The target is the endoribonuclease YbeY from Eubacteriales.

Target sequence: MKHAIYFQNRQKVVSITPAIRALVRRAVAETLREEAFPHPAEISVSFVDSEEIHALNLSYRGKDKPTDVLSFPMAREEEAGDIDPGNGAVLLGDIVICAEKAISQAQEYGHSPEREFAFLAVHSTLHLLGYDHESAAEDEVYMNQTQEKILTKIGATRT

Starting minibinder: MKHSYRLTIDLMGKKMTFDVKNEEDKKKVIKIVKEIIKTYSEKSEKNRIKRSALLYFIKAVREVGDGEGNKIALSPDPDAKIIIERLD

Predicted complex (target, then binder):
Amino acid sequence: MKHAIYFQNRQKVVSITPAIRALVRRAVAETLREEAFPHPAEISVSFVDSEEIHALNLSYRGKDKPTDVLSFPMAREEEAGDIDPGNGAVLLGDIVICAEKAISQAQEYGHSPEREFAFLAVHSTLHLLGYDHESAAEDEVYMNQTQEKILTKIGATRT
Amino acid sequence: MKHSYRLTIDLMGKKMTFDVKNEEDKKKVIKIVKEIIKTYSEKSEKNRIKRSALLYFIKAVREVGDGEGNKIALSPDPDAKIIIERLD
């Protein structure tokens, strides 16, 4: 199953290295495989600064503060056949990662930057698939367990 | 639907506006937008962004007027703006 994962870097505060992009790509792909997503998927991953994600968080979630990542889900299962981005894949949506927050969280948690970006990618991909730890407590436990499993599989362990 | 709405998408400076009053109007607008998406079928980054933004717009059209309609999934791309105005 070949997924289309596109990157945009819209910030200049943090260097988005090839290693970060490669691990994020594997994180998204492994999440889709673990969740047995039945179609080729298209996902866009954007790296933004704190100001941009703050504006997005306020505009789309009503929260007047920065955050580490936002997910913009597009596809629902029953609508998969209506979405064709010209490459034969289902558009799942967009992931927007605050690059500054990923770095500060990596430092706070004692993890590499690469691992923190991968964690945010796994977390946000699960949100694109419909999991929501803020409104469903059972999702929180599942998401936490699944995130760690995936990060281990792609070699993005702590350290 | 309880109200009439005007939905506008500004796609890299080009605006398209549609008025919807009922579910039949939603279906008509979605059909039009799907045809527009086909005109951006050639592979390029600009066309990918345009197709993605138009798909988010279709989602906005489907969801406008729902009881929980204060939260519409919108494209995060800064070159695509979706504006929803209640007319009544």

All structures and binding outcomes described here are computed, not measured.

## Variant 1: Positions 41, 49 and 52

The binder takes three edits: serine 41 to alanine in a loop, and isoleucine 49 to leucine and serine 52 to arginine in helix 2. Ser41 has no lasting contact, Ile49 grazes the target's Gln8, and Ser52 grazes its Leu91 and Asp94.

Computed binding goes up sharply, making this the best design so far. Arg52 forms a salt bridge with target Asp94, hydrogen-bonds to Ser44 and rests against Leu91, while Ala41 and Leu49 only skim the surface. The arginine is a plausible contributor, but the edits are not tested separately here.

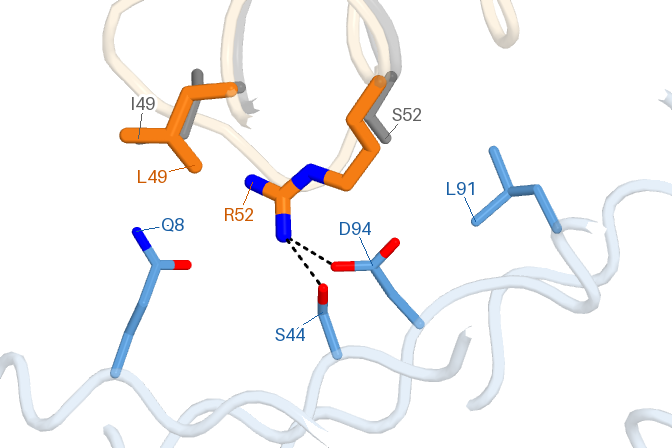
Serine 52 to arginine and isoleucine 49 to leucine, with old side chains in gray, new ones in orange, and target Gln8, Ser44, Leu91 and Asp94 in blue. Dashes in these pictures mark polar contacts in a single prediction; the description keeps to bonds found in a majority of the models.

## Variant 2: Position 63

Glutamate 63 to tyrosine changes a helix 2 residue that just reaches the target's Arg76. The result is a large predicted loss. The ring only brushes target Ala75 and Arg76, while the binder's Pro76 loses its packing against Phe72 and Asp94, suggesting an unfavorable shift in how the binder sits.

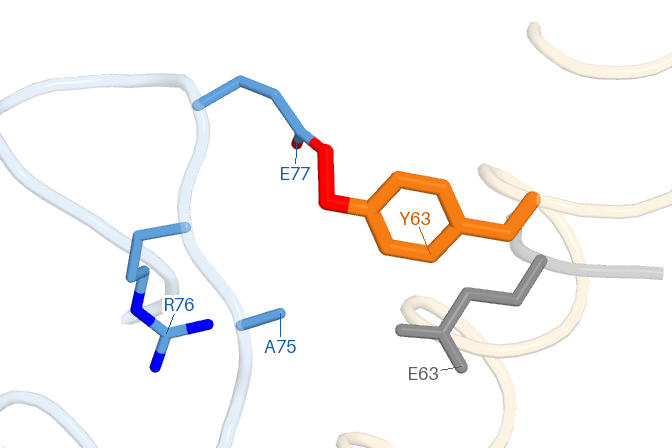
Glutamate 63 to tyrosine, beside target Ala75, Arg76 and Glu77.

## Variant 3: Position 59

In helix 2, lysine 59 to phenylalanine replaces a side chain lying against the target's Met74. This is predicted to be very damaging, and the binder can no longer be placed reliably. Lysine's flexible carbon chain may fit along the methionine where a rigid ring cannot.

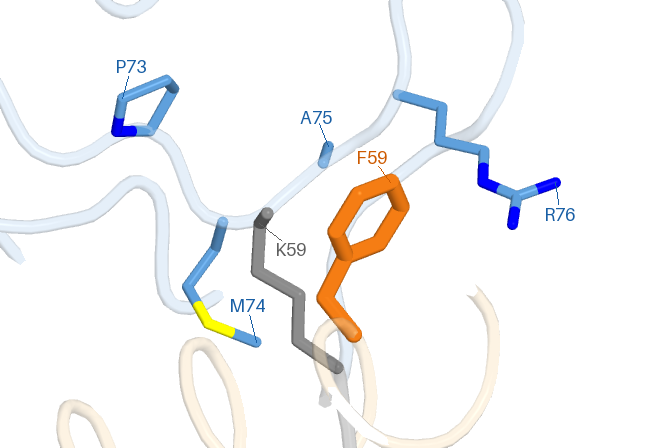
Lysine 59 to phenylalanine, overlaid on the earlier design's pose near target Pro73, Met74 and Ala75.

## Variant 4: Position 78

Proline 78 to glutamine alters a binder loop where it rests on the target's Arg10. Computed binding goes down. The glutamine makes only a glancing contact with target Glu52, probably a poor trade for the proline's packing.

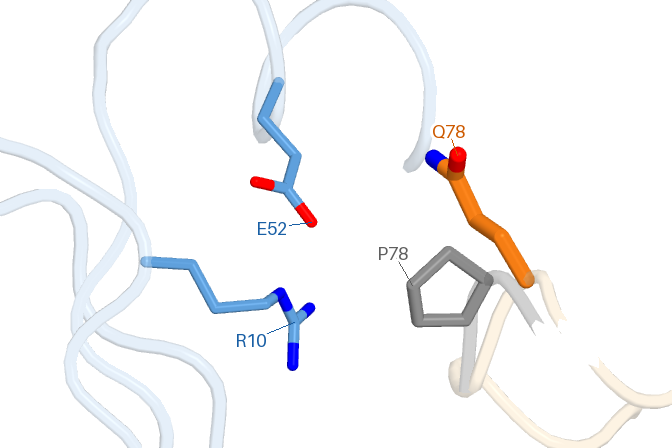
Proline 78 to glutamine, with target Arg10 and Glu52.

## Variant 5: Position 52

Arginine 52 to tryptophan swaps out the helix 2 residue that meets the target's Ser44, Leu91 and Asp94. The variant is predicted to bind far more weakly, with no dependable model of the complex. Tryptophan cannot form the salt bridge, and its broad rings may simply be too bulky here.

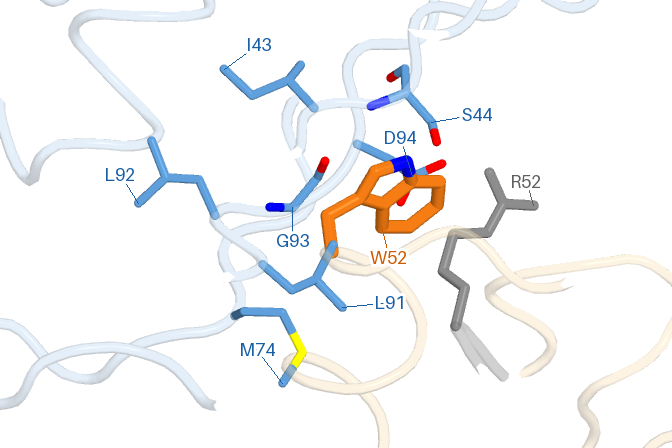
Arginine 52 to tryptophan, overlaid on the earlier design's pose among target Ser44, Leu91 and Asp94.

## Variant 6: Position 41

Alanine 41 to serine restores the binder's starting loop residue at a spot that grazes the target's Gly86. The edit is predicted to be advantageous, so the best design so far now has Ser41 alongside Leu49 and Arg52. Serine touches Gly86 just as lightly, and the contacts do not explain the gain.

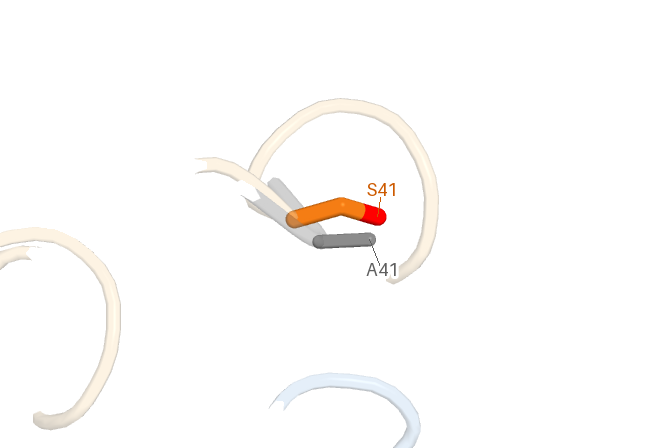
Alanine 41 to serine, with no target residue close enough to draw.

## Variant 7: Positions 55, 59, 74 and 78

Helix 2 receives leucine 55 to phenylalanine and lysine 59 to threonine, joined by the loop edits leucine 74 to methionine and proline 78 to alanine. Leu55 sits against the target's Asp82, Asp84 and Leu91, and the other three touch its Met74, Ser59 and Arg10, respectively.

Computed binding drops steeply, and the binder's placement becomes uncertain. Disturbing several packing sites at once may be too much, though no single edit can be blamed.

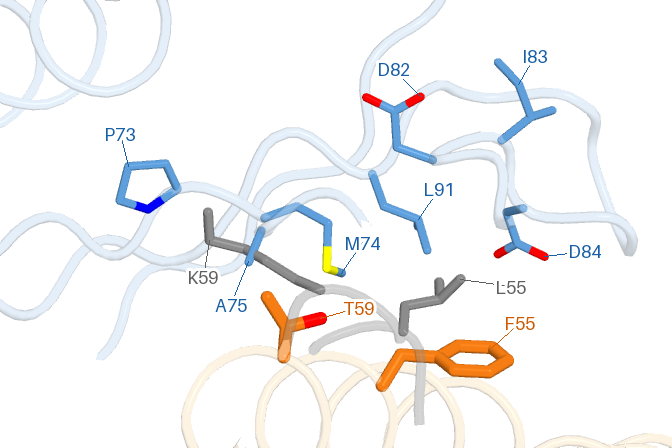
Leucine 55 to phenylalanine and lysine 59 to threonine, near target Met74, Asp82, Asp84 and Leu91.

## Variant 8: Position 78

Proline 78 to glutamine comes up again, now with Ser41 in the binder and the proline still against target Arg10. It brings a predicted loss. This time the glutamine hydrogen-bonds to target Glu52, yet even that apparently cannot make up for the missing ring.

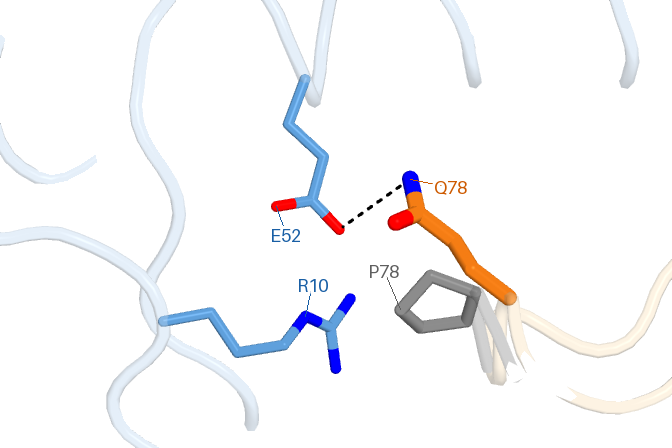
Proline 78 to glutamine, alongside target Arg10 and Glu52.

## Variant 9: Positions 34, 49, 56 and 62

This variant combines lysine 34 to arginine in helix 1 with leucine 49 to arginine, tyrosine 56 to alanine and arginine 62 to phenylalanine in helix 2. Lys34 brushes target Asp82, Leu49 brushes Gln8, and Arg62 forms a salt bridge with Asp82. Tyr56 nestles among the target's Phe72, Met74 and Asp94, hydrogen-bonding to Phe72 and Asp94.

The set is predicted to be severely damaging and yields no trustworthy pose. Losing the tyrosine's bonds and the salt bridge is a likely cause, but the effects cannot be separated.

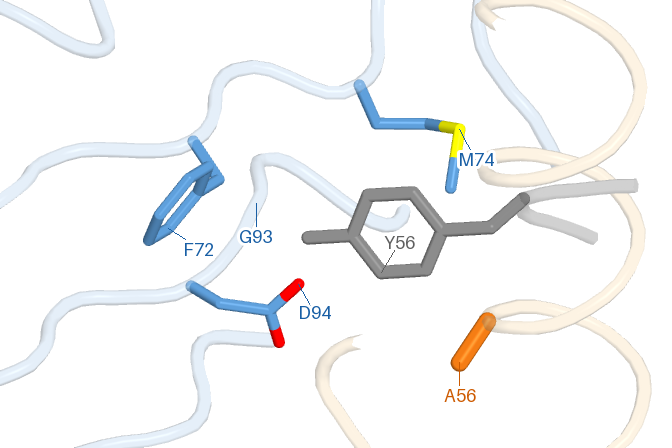
Tyrosine 56 to alanine, with target Phe72, Met74 and Asp94.

## Variant 10: Position 55

Leucine 55 to isoleucine reshapes the helix 2 side chain that meets the target's Asp82, Asp84 and Leu91. The variant is predicted to bind more weakly. Isoleucine keeps Leu91 and picks up target Met74, but no longer packs against either aspartate. Branching closer to the backbone probably suits this space less well.

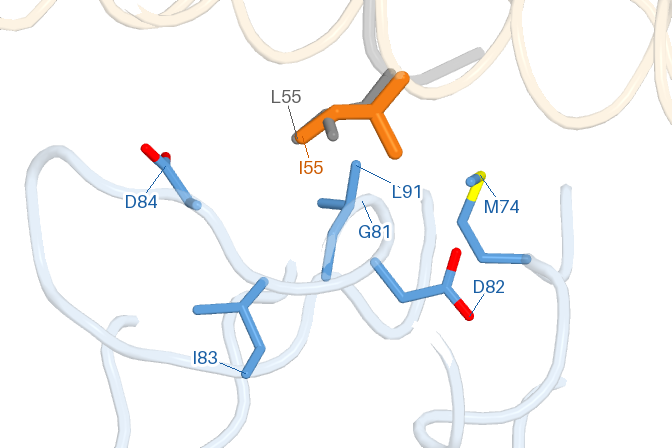
Leucine 55 to isoleucine, amid target Met74, Asp82, Asp84 and Leu91.

## Variant 11: Position 78

Proline 78 to glycine changes the binder's loop contact with target Arg10. The predicted loss is large. Glycine holds no stable contact, although the binder's Leu74 and Ser75 gain backbone hydrogen bonds to target Tyr60. Lost packing and a floppier loop may together outweigh those bonds.

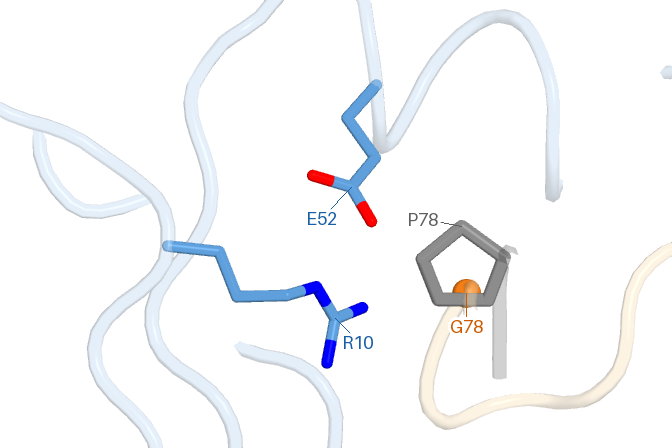
Proline 78 to glycine, near target Arg10 and Glu52.

## Variant 12: Positions 51, 55, 59 and 78

Arginine 51 to aspartate, leucine 55 to methionine and lysine 59 to tryptophan fall in helix 2, with proline 78 to glutamine in the loop. Arg51 lies along the target's Asp84, Pro85 and Gly86, pairing with the aspartate's charge. Leu55 touches target Asp82, Asp84 and Leu91, while Lys59 meets Met74 and Pro78 meets Arg10.

Computed binding falls a long way, leaving the bound arrangement unresolved. Asp51 could repel the target's acidic loop, but it is only one suspect, since Gln78 is already unfavorable alone.

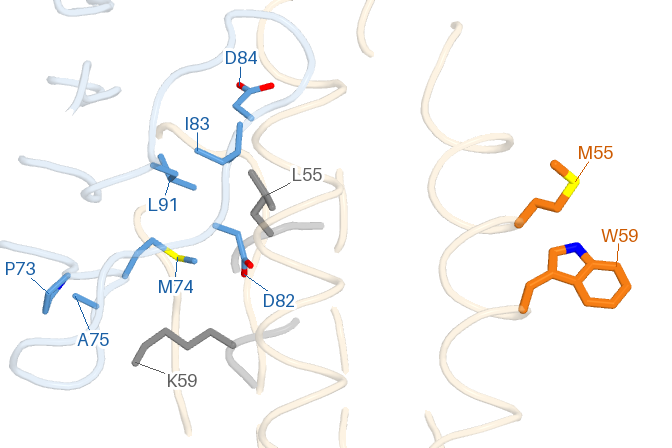
Leucine 55 to methionine and lysine 59 to tryptophan, overlaid on the earlier design's pose by target Met74, Asp82, Asp84 and Leu91.

## Variant 13: Positions 45, 58 and 74

Glutamate 45 to valine and isoleucine 58 to tyrosine change helix 2 residues that skim the target's Gln8 and Asp82, respectively. Leucine 74 to phenylalanine changes the loop residue resting on its Ser59.

Together they produce a heavy predicted loss. With no reliable pose to inspect, the contacts cannot say which edit is responsible.

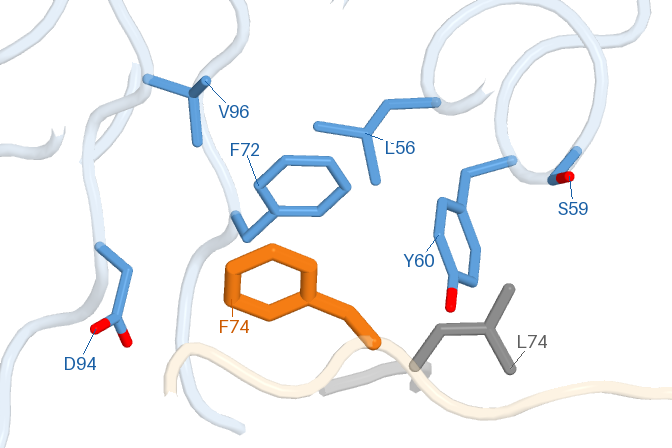
Leucine 74 to phenylalanine, with target Ser59, Tyr60, Phe72 and Asp94.

## Variant 14: Positions 43, 52, 72 and 74

The edits are lysine 43 to aspartate and leucine 74 to phenylalanine in loops, arginine 52 to serine in helix 2, and isoleucine 72 to threonine in strand 3. Lys43 grazes target Gly86, Leu74 rests on Ser59, Arg52 engages Ser44, Leu91 and Asp94, and Ile72 has no regular partner.

The variant is predicted to bind more tightly and becomes the best design so far. Phe74 packs against the target's Tyr60, Phe72 and Asp94. The binder's Ala73 gains a backbone hydrogen bond to Tyr60, and its Leu49 settles onto target Gln8. Ser52 and Thr72 make only faint contact, and Asp43 has none that lasts. Aromatic packing may help offset the lost salt bridge, though credit belongs to the whole set.

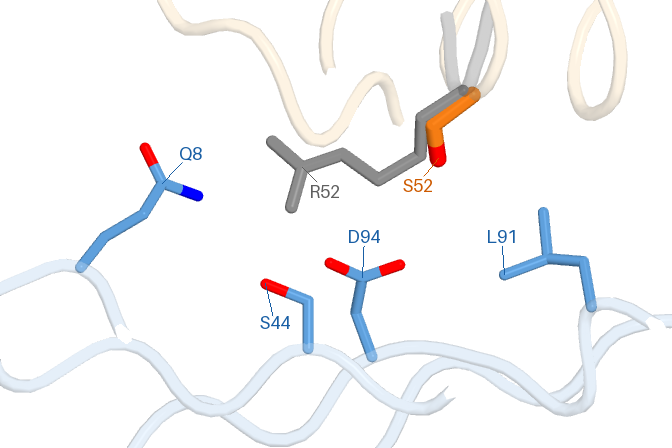
Arginine 52 to serine, near target Gln8, Ser44, Leu91 and Asp94.

## Variant 15: Positions 48, 55, 63 and 76

Helix 2 takes arginine 48 to tyrosine, leucine 55 to phenylalanine and glutamate 63 to lysine, and a loop takes proline 76 to isoleucine. Arg48 leans on target Tyr6 and forms a salt bridge with Glu42. Leu55 meets target Asp82, Asp84 and Leu91, Glu63 brushes Ala75, and Pro76 sits on Asp94.

The combination is predicted to be highly damaging, and no clear binding mode emerges. A broken charge pair or crowding at position 55 could contribute, but neither is isolated.

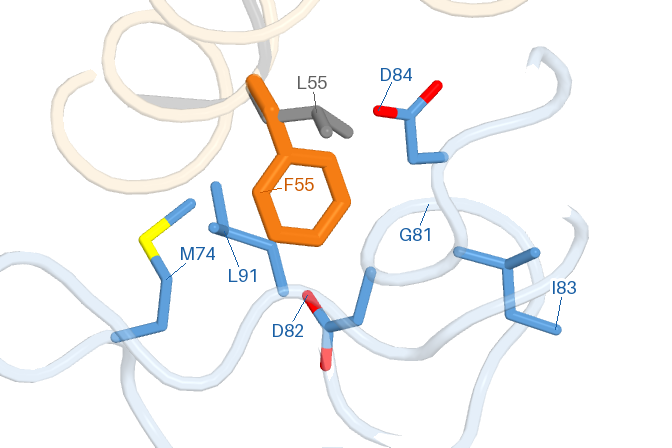
Leucine 55 to phenylalanine, overlaid on the earlier design's pose beside target Asp82, Asp84 and Leu91.

## Variant 16: Position 56

Tyrosine 56 to leucine replaces a helix 2 residue packed against the target's Met74, Leu91 and Asp94. The tyrosine also hydrogen-bonds to the backbones of target Phe72 and Asp94, and to the Asp94 side chain.

Computed binding goes down sharply, and the pose is no longer credible. Leucine is hydrophobic but lacks the ring and hydroxyl, which this site seems to need.

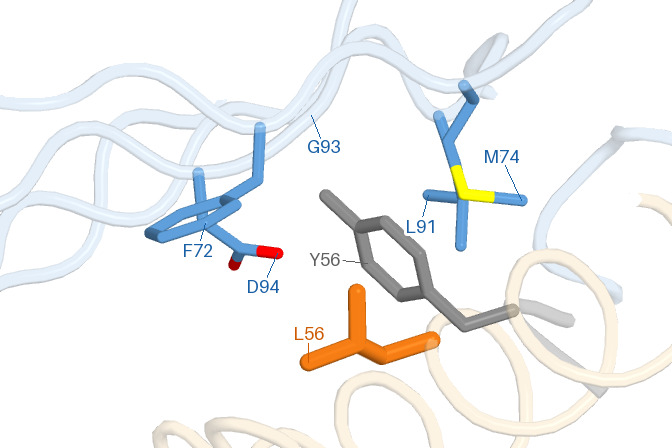
Tyrosine 56 to leucine, among target Phe72, Met74, Leu91 and Asp94.

## What this target wants

Variant 14 is the best overall, with a large predicted gain over the start. It differs from the starting binder by Asp43, Leu49, Thr72 and Phe74.

Final sequence: MKHSYRLTIDLMGKKMTFDVKNEEDKKKVIKIVKEIIKTYSEDSEKNRLKRSALLYFIKAVREVGDGEGNKTAFSPDPDAKIIIERLD

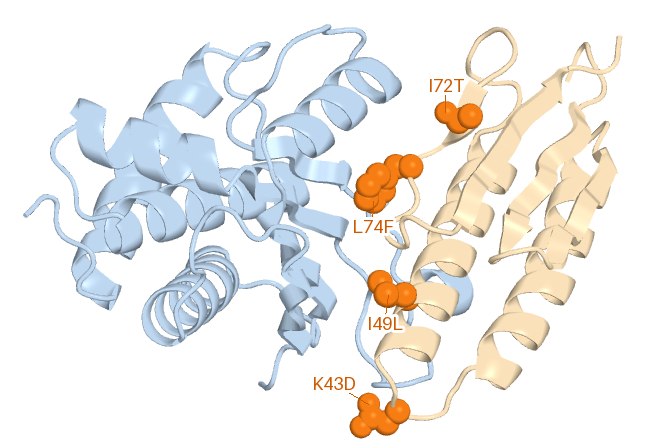
The final complex, with the target in pale blue, the binder in pale orange and side chains that differ from the start as orange spheres.

The predictions favor a binder whose helix 2 offers a hydrogen-bonding tyrosine at 56, a leucine at 55 against target Leu91, and a flexible lysine at 59 along Met74. Around them, arginines at 48, 51 and 62 pair with the target's Glu42, Asp84 and Asp82, though these are edited only in combinations. Beyond the helix, the best design sets an aromatic ring at 74 against target Tyr60 and Phe72, and prolines at 76 and 78 against Asp94 and Arg10.

Binder position 52 can hold arginine or serine, depending on the accompanying edits. The predictions argue against aromatic bulk at 52, 59 and 63, isoleucine at 55, leucine at 56, and giving up Pro78, even for a new hydrogen bond.